# Antibody replacements at a site on Trm112

Trm112 is a small protein that partners with several methyltransferases. The site considered here has an acidic stretch from F27 to E36, a largely nonpolar patch formed by L32, L34, L63, G64 and F65, and outlying residues including R89, I97, E98 and E114.

Target sequence: MKLVTANFLTCAVKGCKTSSASFPLHFQDAELELEELDFQPEFIRNIIPRVDWDGLRVTANELGFSNLPEKKPEGEALNDEQTLKDLHRLLLETHVIEGKLVCGNCGHEYLIKEGIANFLLPSHLGLGLPDRIYIVAC

Starting antibody Fv: VH: EVQLLESGGGLVQPGGSLRLSCAASGFTLSNRSMTWVRQAPGKGLEWVSSISGRSGSTYYADSVKGRFTISRDNSKNTLYLQMNSLRAEDTAVYYCAKIGRTFGSKKSSTLWGRGTLVTVSS VL: DIQMTQSPSSLSASVGDRVTITCRASQSISGWLNWYQQKPGKAPKLLIYAASRLQSGVPSRFSGSGSGTDFTLTISSLQPEDFATYYCQQIETKPFTFGQGTKLEIK

A model of the two together, with the target as the first chain:
Amino acid sequence: MKLVTANFLTCAVKGCKTSSASFPLHFQDAELELEELDFQPEFIRNIIPRVDWDGLRVTANELGFSNLPEKKPEGEALNDEQTLKDLHRLLLETHVIEGKLVCGNCGHEYLIKEGIANFLLPSHLGLGLPDRIYIVAC
Amino acid sequence: EVQLLESGGGLVQPGGSLRLSCAASGFTLSNRSMTWVRQAPGKGLEWVSSISGRSGSTYYADSVKGRFTISRDNSKNTLYLQMNSLRAEDTAVYYCAKIGRTFGSKKSSTLWGRGTLVTVSS
Amino acid sequence: DIQMTQSPSSLSASVGDRVTITCRASQSISGWLNWYQQKPGKAPKLLIYAASRLQSGVPSRFSGSGSGTDFTLTISSLQPEDFATYYCQQIETKPFTFGQGTKLEIK
Repeated sequence: MKLVTANFLTCAVKGCKTSSASFPLHFQDAELELEELDFQPEFIRNIIPRVDWDGLRVTANELGFSNLPEKKPEGEALNDEQTLKDLHRLLLETHVIEGKLVCGNCGHEYLIKEGIANFLLPSHLGLGLPDRIYIVAC
Repeated sequence: EVQLLESGGGLVQPGGSLRLSCAASGFTLSNRSMTWVRQAPGKGLEWVSSISGRSGSTYYADSVKGRFTISRDNSKNTLYLQMNSLRAEDTAVYYCAKIGRTFGSKKSSTLWGRGTLVTVSS
Repeated sequence: DIQMTQSPSSLSASVGDRVTITCRASQSISGWLNWYQQKPGKAPKLLIYAASRLQSGVPSRFSGSGSGTDFTLTISSLQPEDFATYYCQQIETKPFTFGQGTKLEIK
């Protein structure tokens, strides 16, 4: 599961959709894999406006990444090649292949096996958050 | 139980070829970077080759580029190292390893095999 | 490639001594460093991962510290079973290179 995908996930339990503690989901027992990709600066420029930056900072810190600025890069900051490369590494090249996602509100655990979070099956897709996308397991 | 088991080592003449196998059990090789590491007698650990998990991108030490080929067969859950044009300096114990990053856990996912000896001698 | 330099290359010490081994990376690896112990005829044994995390089943006398380019493995009170060769390895980026090793011998 790409790290960017986690930024678009929230707890699927009905009572959690009204709680601020239902996002971000928190990684535990994570095994990370880095998969190098050709640099995609335009993809990063296009996705960053849709990212919840505060949530990404929490997730990145939990996974041992500490280089994120306090403010979301905007405007001219999105032209800085090093900023784009750092975000590319974090969002697109960082995969969680084993572990679990834990809701901060209800404590429900979503297992990640072989890079796929269990609650993301197409038959179980919830459409309750207009500014979030429930991601189908790849 | 998770394990890596190397096989295919032996005695070979200079210029010869050998294929090493590494059978994984208890986990799937797909989606994971796999690595060959060697250690010549009385010497340190030397990275030889890696294959990326999902992309299958391959990486080689300069000393083996053009002679060695890393590959895997996901249906057999087995990693391979094809070694061609072998030289005396390729004599080593060859280890198969899964070397990964772990966070938020009390146990790393890093795993090493027992090694297999390759001797290149006339 | 990221070069890893260990110091010292060899060390003589007595049981009960505090031992420090250092590892320096040629560029930042954040905290993505493993420490291994290796005894003759055996595969490397993971001691420390993520620079400072103790692997399950490893005695608490082993500890790791550091971030960026400078890292340290410490044995707080050396035991007879700790005489071995120690390696650092960076896992920030491929190739995952090793230090040259530190041989720890009984004095």

Numbering is sequential along each chain. Antibody residues carry VH or VL, and unprefixed residues belong to the target. Structures and binding effects alike are computed, not measured. Each mutant is made from and compared with the template, the best design so far.

## VH K98N

What happens when this CDR-H3 lysine becomes asparagine? Predicted affinity falls. The shorter, neutral side chain gives up the salt bridge to E31, and VH R32 loses its bridges to E98 and E114. Weaker charge pairing may be responsible, despite new VL contacts.

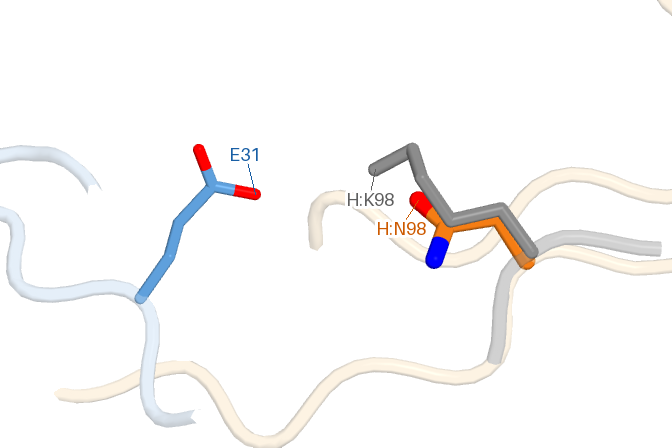
VH K98N beside target E31, with the old side chain gray, the new one orange and target residues blue. Here and below, any dashes link polar atoms that lie close in one sampled model; only those that persist from model to model count as bonds in the text.

## VH S55R

How does arginine compare with serine in CDR-H2? Predicted affinity is essentially unchanged. The backbone hydrogen bond to E35 survives, while serine's side-chain bond gives way to contact with E35 and L37, apparently an even trade.

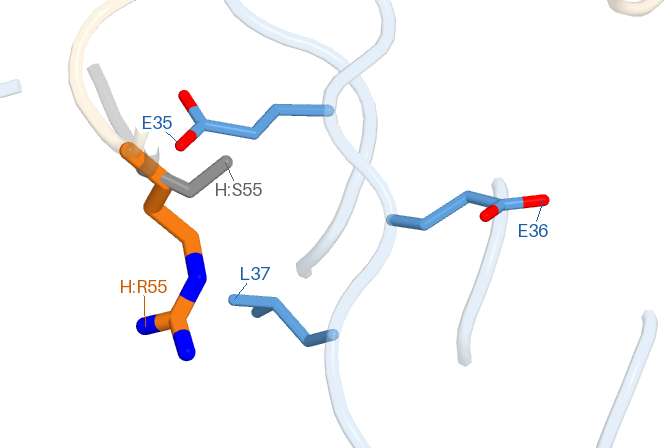
VH S55R with target E35, E36 and L37.

## VH R54Y

What about tyrosine one position earlier? The mutant is about as likely to bind, by the model. Like arginine, tyrosine touches E35 and bonds to it through the backbone. It also reaches E33, H95 and I97, but VH R32 loses its bridge to E114.

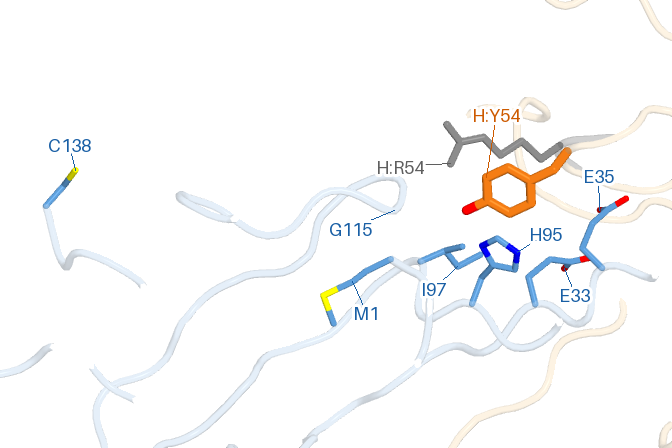
VH R54Y with target E33, E35, H95 and I97.

## VH T28S/S33Y/K98S

How do two CDR-H1 replacements fare alongside serine at VH 98? They give a predicted loss. VH 28 stays marginal, VH Y33 forfeits serine's hydrogen bonds to E33, and VH S98 drops the bridge to E31. VH R32 again loses E98 and E114. The resemblance to VH K98N is suggestive, but no replacement is isolated.

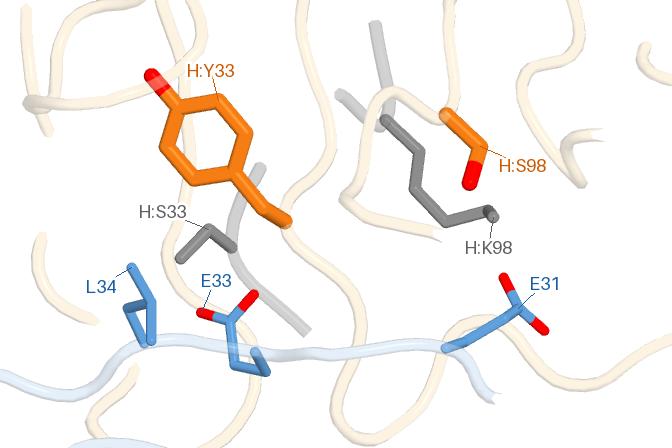
VH S33Y/K98S with target E31, E33 and L34.

## VH N31E/G104N and VL W32F

What follows from changing CDR-H1, CDR-H3 and CDR-L1 together? Predicted affinity increases, and this mutant becomes the template. VH N104 keeps the backbone bond to D29 and adds a hydrogen bond to the F27 backbone. VL F32 rests against G64 and F65, whereas tryptophan only grazed L32 and L63. VH E31 trades a bond to the E114 backbone for contact with that like-charged residue. The credit cannot be divided among them.

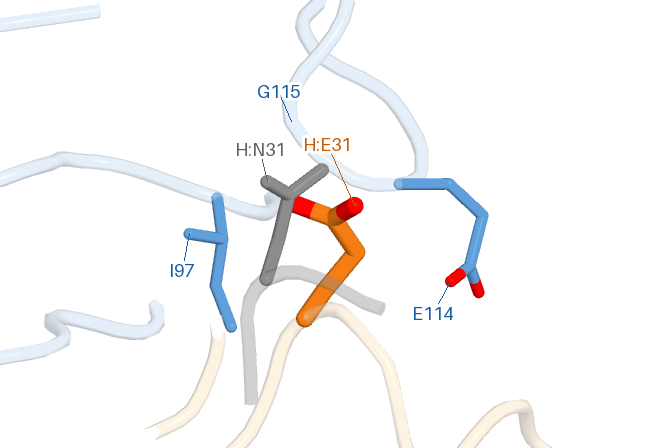
VH N31E with target I97, E114 and G115.

## VL E92F

What does swapping a CDR-L3 acid for an aromatic ring do? Predicted affinity rises, and the replacement joins the template. The salt bridge to R89 goes, but the backbone bond to it stays, and the ring settles against L34 and F65. Covering this nonpolar surface seems worth more than the charge pair. VL S67 also gains a hydrogen bond to S66.

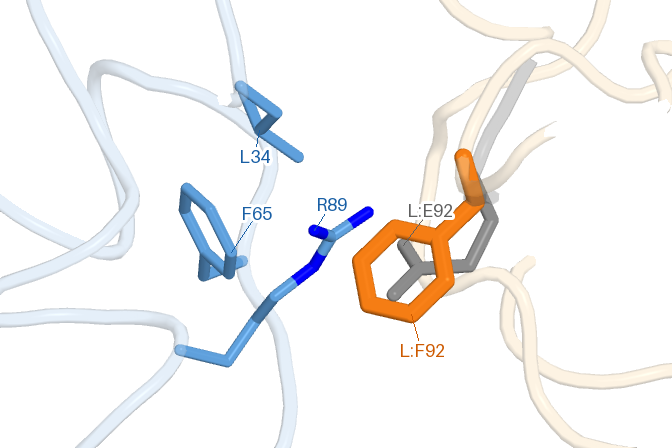
VL E92F with target L34, F65 and R89.

## VH F103I

How does isoleucine compare with phenylalanine in CDR-H3? Predicted affinity falls sharply. Isoleucine still touches L32 and L63 and adds a backbone bond to D29, but both it and VL F32 lose G64. A flat ring probably fills this space better than a shorter, branched side chain.

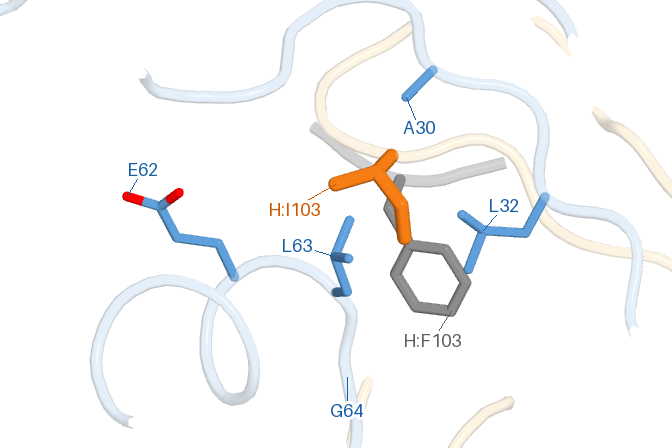
VH F103I with target A30, L32, L63 and G64.

## VL G31D

What if this CDR-L1 glycine becomes aspartate? The mutant is far less likely to bind, by the model. The backbone hydrogen bond to G64 disappears, and aspartate finds no lasting partner. VH F103 also loses G64, and VH R101 loses L34. Glycine may allow a close approach that a charged side chain prevents.

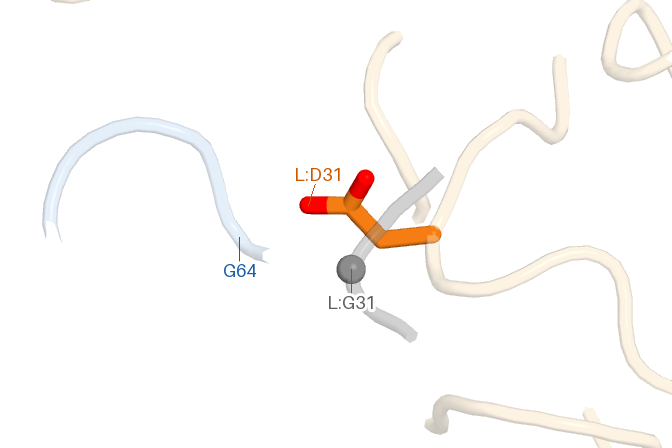
VL G31D with target G64.

## VH R54T and VL S30Y/F92Y

How do these hydroxyl-bearing replacements fare together? Predicted affinity holds steady, so the template stays. VH T54 touches E33 and bonds to E35 through its side chain instead of its backbone. VL Y30 keeps F65 but loses serine's bonds to S66. VL Y92 preserves the ring contacts with L34 and F65 and also leans on R89. Opposing effects could be cancelling.

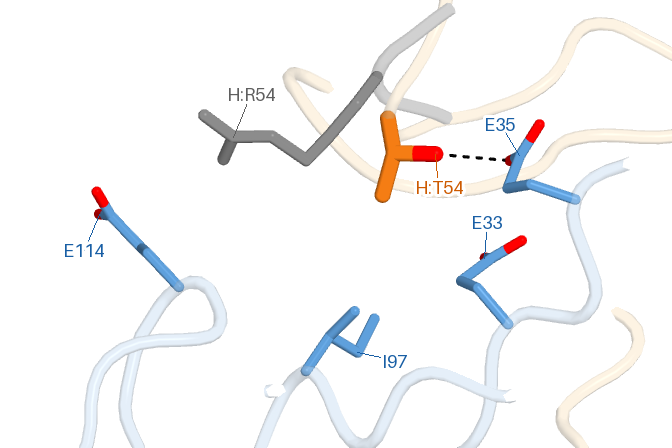
VH R54T with target E33, E35, I97 and E114.

## VH S33N

What does asparagine do at this CDR-H1 position? Predicted affinity hardly moves. Serine's hydrogen bonds to E33 dwindle to a glancing contact, while VH R54 shifts from E35 to E33. Those bonds therefore look dispensable here.

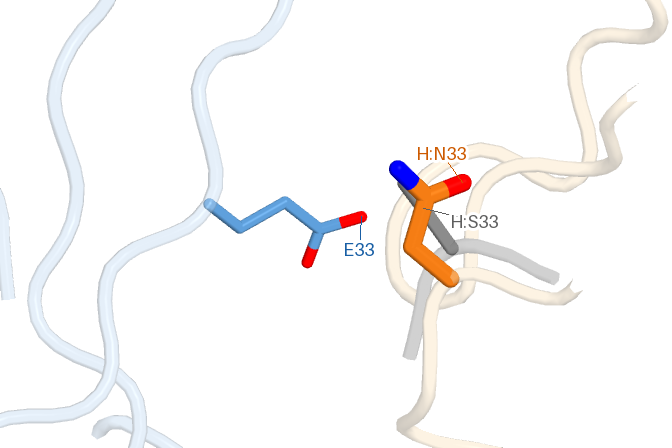
VH S33N with target E33.

## VH S105L

What happens with leucine in place of this CDR-H3 serine? The result is a large predicted loss. Leucine still touches D29 but cannot replace the hydroxyl's hydrogen bond, and VH T102 loses its bond to E31. A small polar group seems to suit this acidic spot.

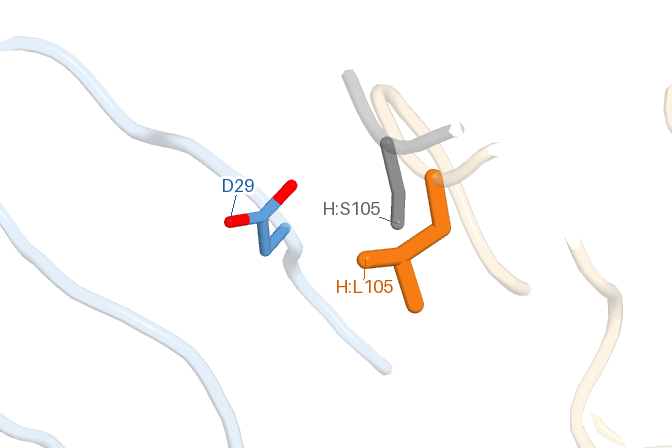
VH S105L with target D29.

## VH R101K/S105K and VL T93Q

How do two CDR-H3 lysines and a CDR-L3 glutamine perform? Predicted affinity decreases steeply. VH K101 keeps arginine's contacts with L32 and L34 without the nearby like charge of R89, and VL Q93 turns a faint contact with R89 into a hydrogen bond. VH K105, however, loses the bond to D29 and forms no salt bridge. That echoes the leucine mutant, though the cause is not isolated.

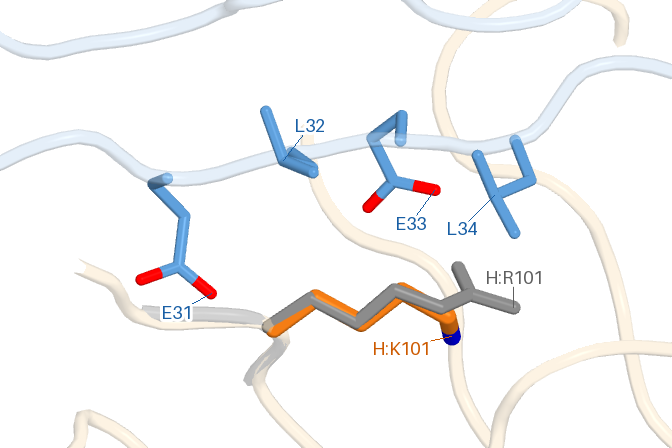
VH R101K with target E31, L32, E33 and L34.

## VL S30N

What is the effect of asparagine at this CDR-L1 position? It brings a predicted gain and is carried into the template. Asparagine keeps the F65 contact and the bond to the S66 backbone, while the other bonds to S66, from VL 30 and VL S67, vanish. The contacts do not explain the improvement.

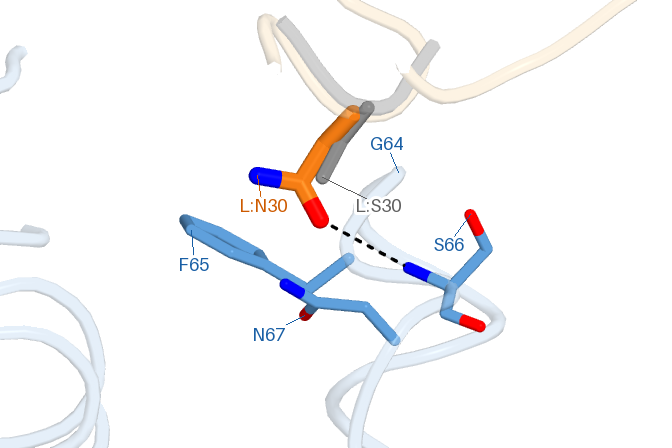
VL S30N with target G64, F65, S66 and N67.

## VH S33R/S109A and VL F32L

What comes of replacing two serines and a ring at once? By the model, the mutant is much less likely to bind. VH R33 gives up the bonds to E33, and VH A109 the bond to E31. VL L32 retains none of phenylalanine's contacts with L32, L34, G64 and F65. The missing ring is a plausible cause, but any of the three could contribute.

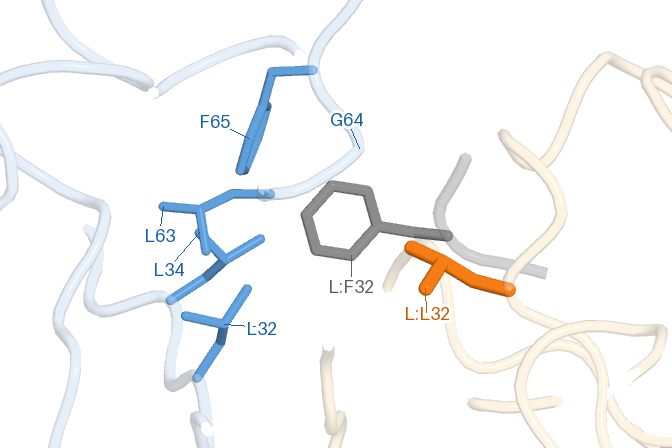
VL F32L with target L32, L34, G64 and F65.

## VH N104S

How does serine compare with the asparagine introduced in CDR-H3? Predicted affinity stays level, and the template keeps asparagine. Serine retains the backbone bond to D29 and bonds to the backbone of E62 instead of F27, so either small polar residue appears to serve.

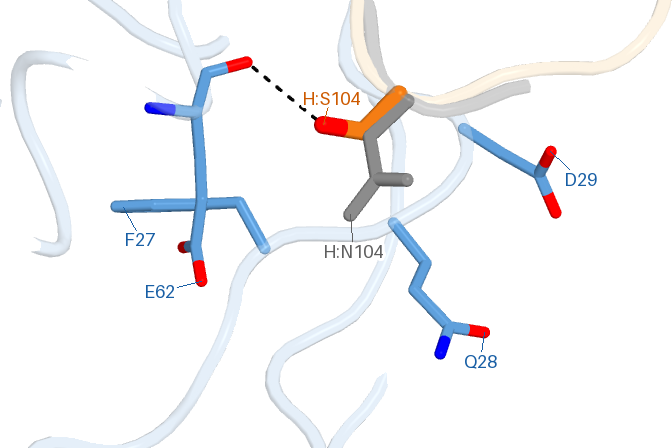
VH N104S with target F27, D29 and E62.

## VL F32I

What does isoleucine alone do at VL 32? Predicted affinity falls a long way. Phenylalanine spanned L32, L34, G64 and F65, but isoleucine only brushes G64, and VH F103 loses L32. As with leucine, being nonpolar seems insufficient without the ring's shape and reach.

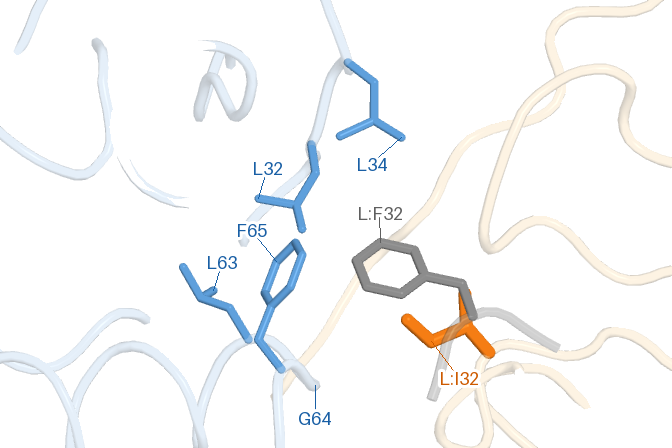
VL F32I with target L32, L34, G64 and F65.

## The best design

The best design carries VH N31E/G104N and VL S30N/W32F/E92F. Its predicted affinity is far above that of the starting antibody, and its modelled interface is confident.

Its sequence: VH: EVQLLESGGGLVQPGGSLRLSCAASGFTLSERSMTWVRQAPGKGLEWVSSISGRSGSTYYADSVKGRFTISRDNSKNTLYLQMNSLRAEDTAVYYCAKIGRTFNSKKSSTLWGRGTLVTVSS VL: DIQMTQSPSSLSASVGDRVTITCRASQSINGFLNWYQQKPGKAPKLLIYAASRLQSGVPSRFSGSGSGTDFTLTISSLQPEDFATYYCQQIFTKPFTFGQGTKLEIK

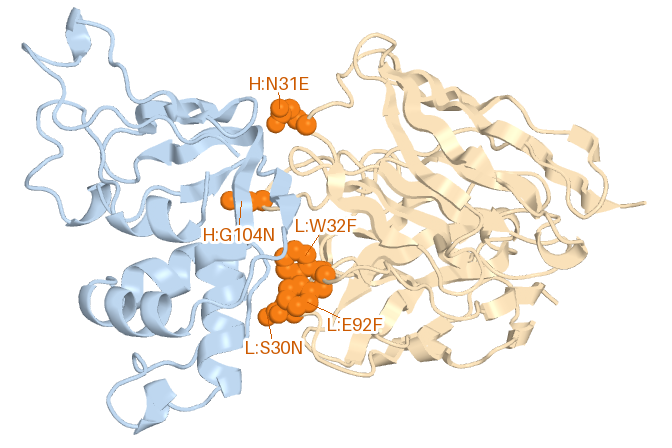
The final complex, with the target pale blue, the antibody pale orange and side chains that differ from the start as orange spheres.

## What the target wants from a binder

The predictions favor aromatic rings over the patch formed by L32, L34, L63, G64 and F65: phenylalanine at VH 103, VL 32 and VL 92, with tyrosine possibly acceptable at VL 92. Beside them, they favor glycine at VL 31, close against the G64 backbone, and asparagine at VL 30.

Along the acidic stretch, they favor CDR-H3 backbone bonds to D29, A30 and L32, supported by small polar side chains: serine at VH 105 and asparagine or serine at VH 104. VH T102 and VH S109 bond to E31, though neither is tested alone. VH 54 and VH 55 are more permissive.

They argue against aliphatic substitutes at VH 103 or VL 32, aspartate at VL 31, and long side chains at VH 105. Lysine is best kept at VH 98, although its bridge to E31 is absent from the best design. Salt bridges alone are a poor guide: several of the largest predicted losses gain them at E31, while the gain at VL 92 gives one up.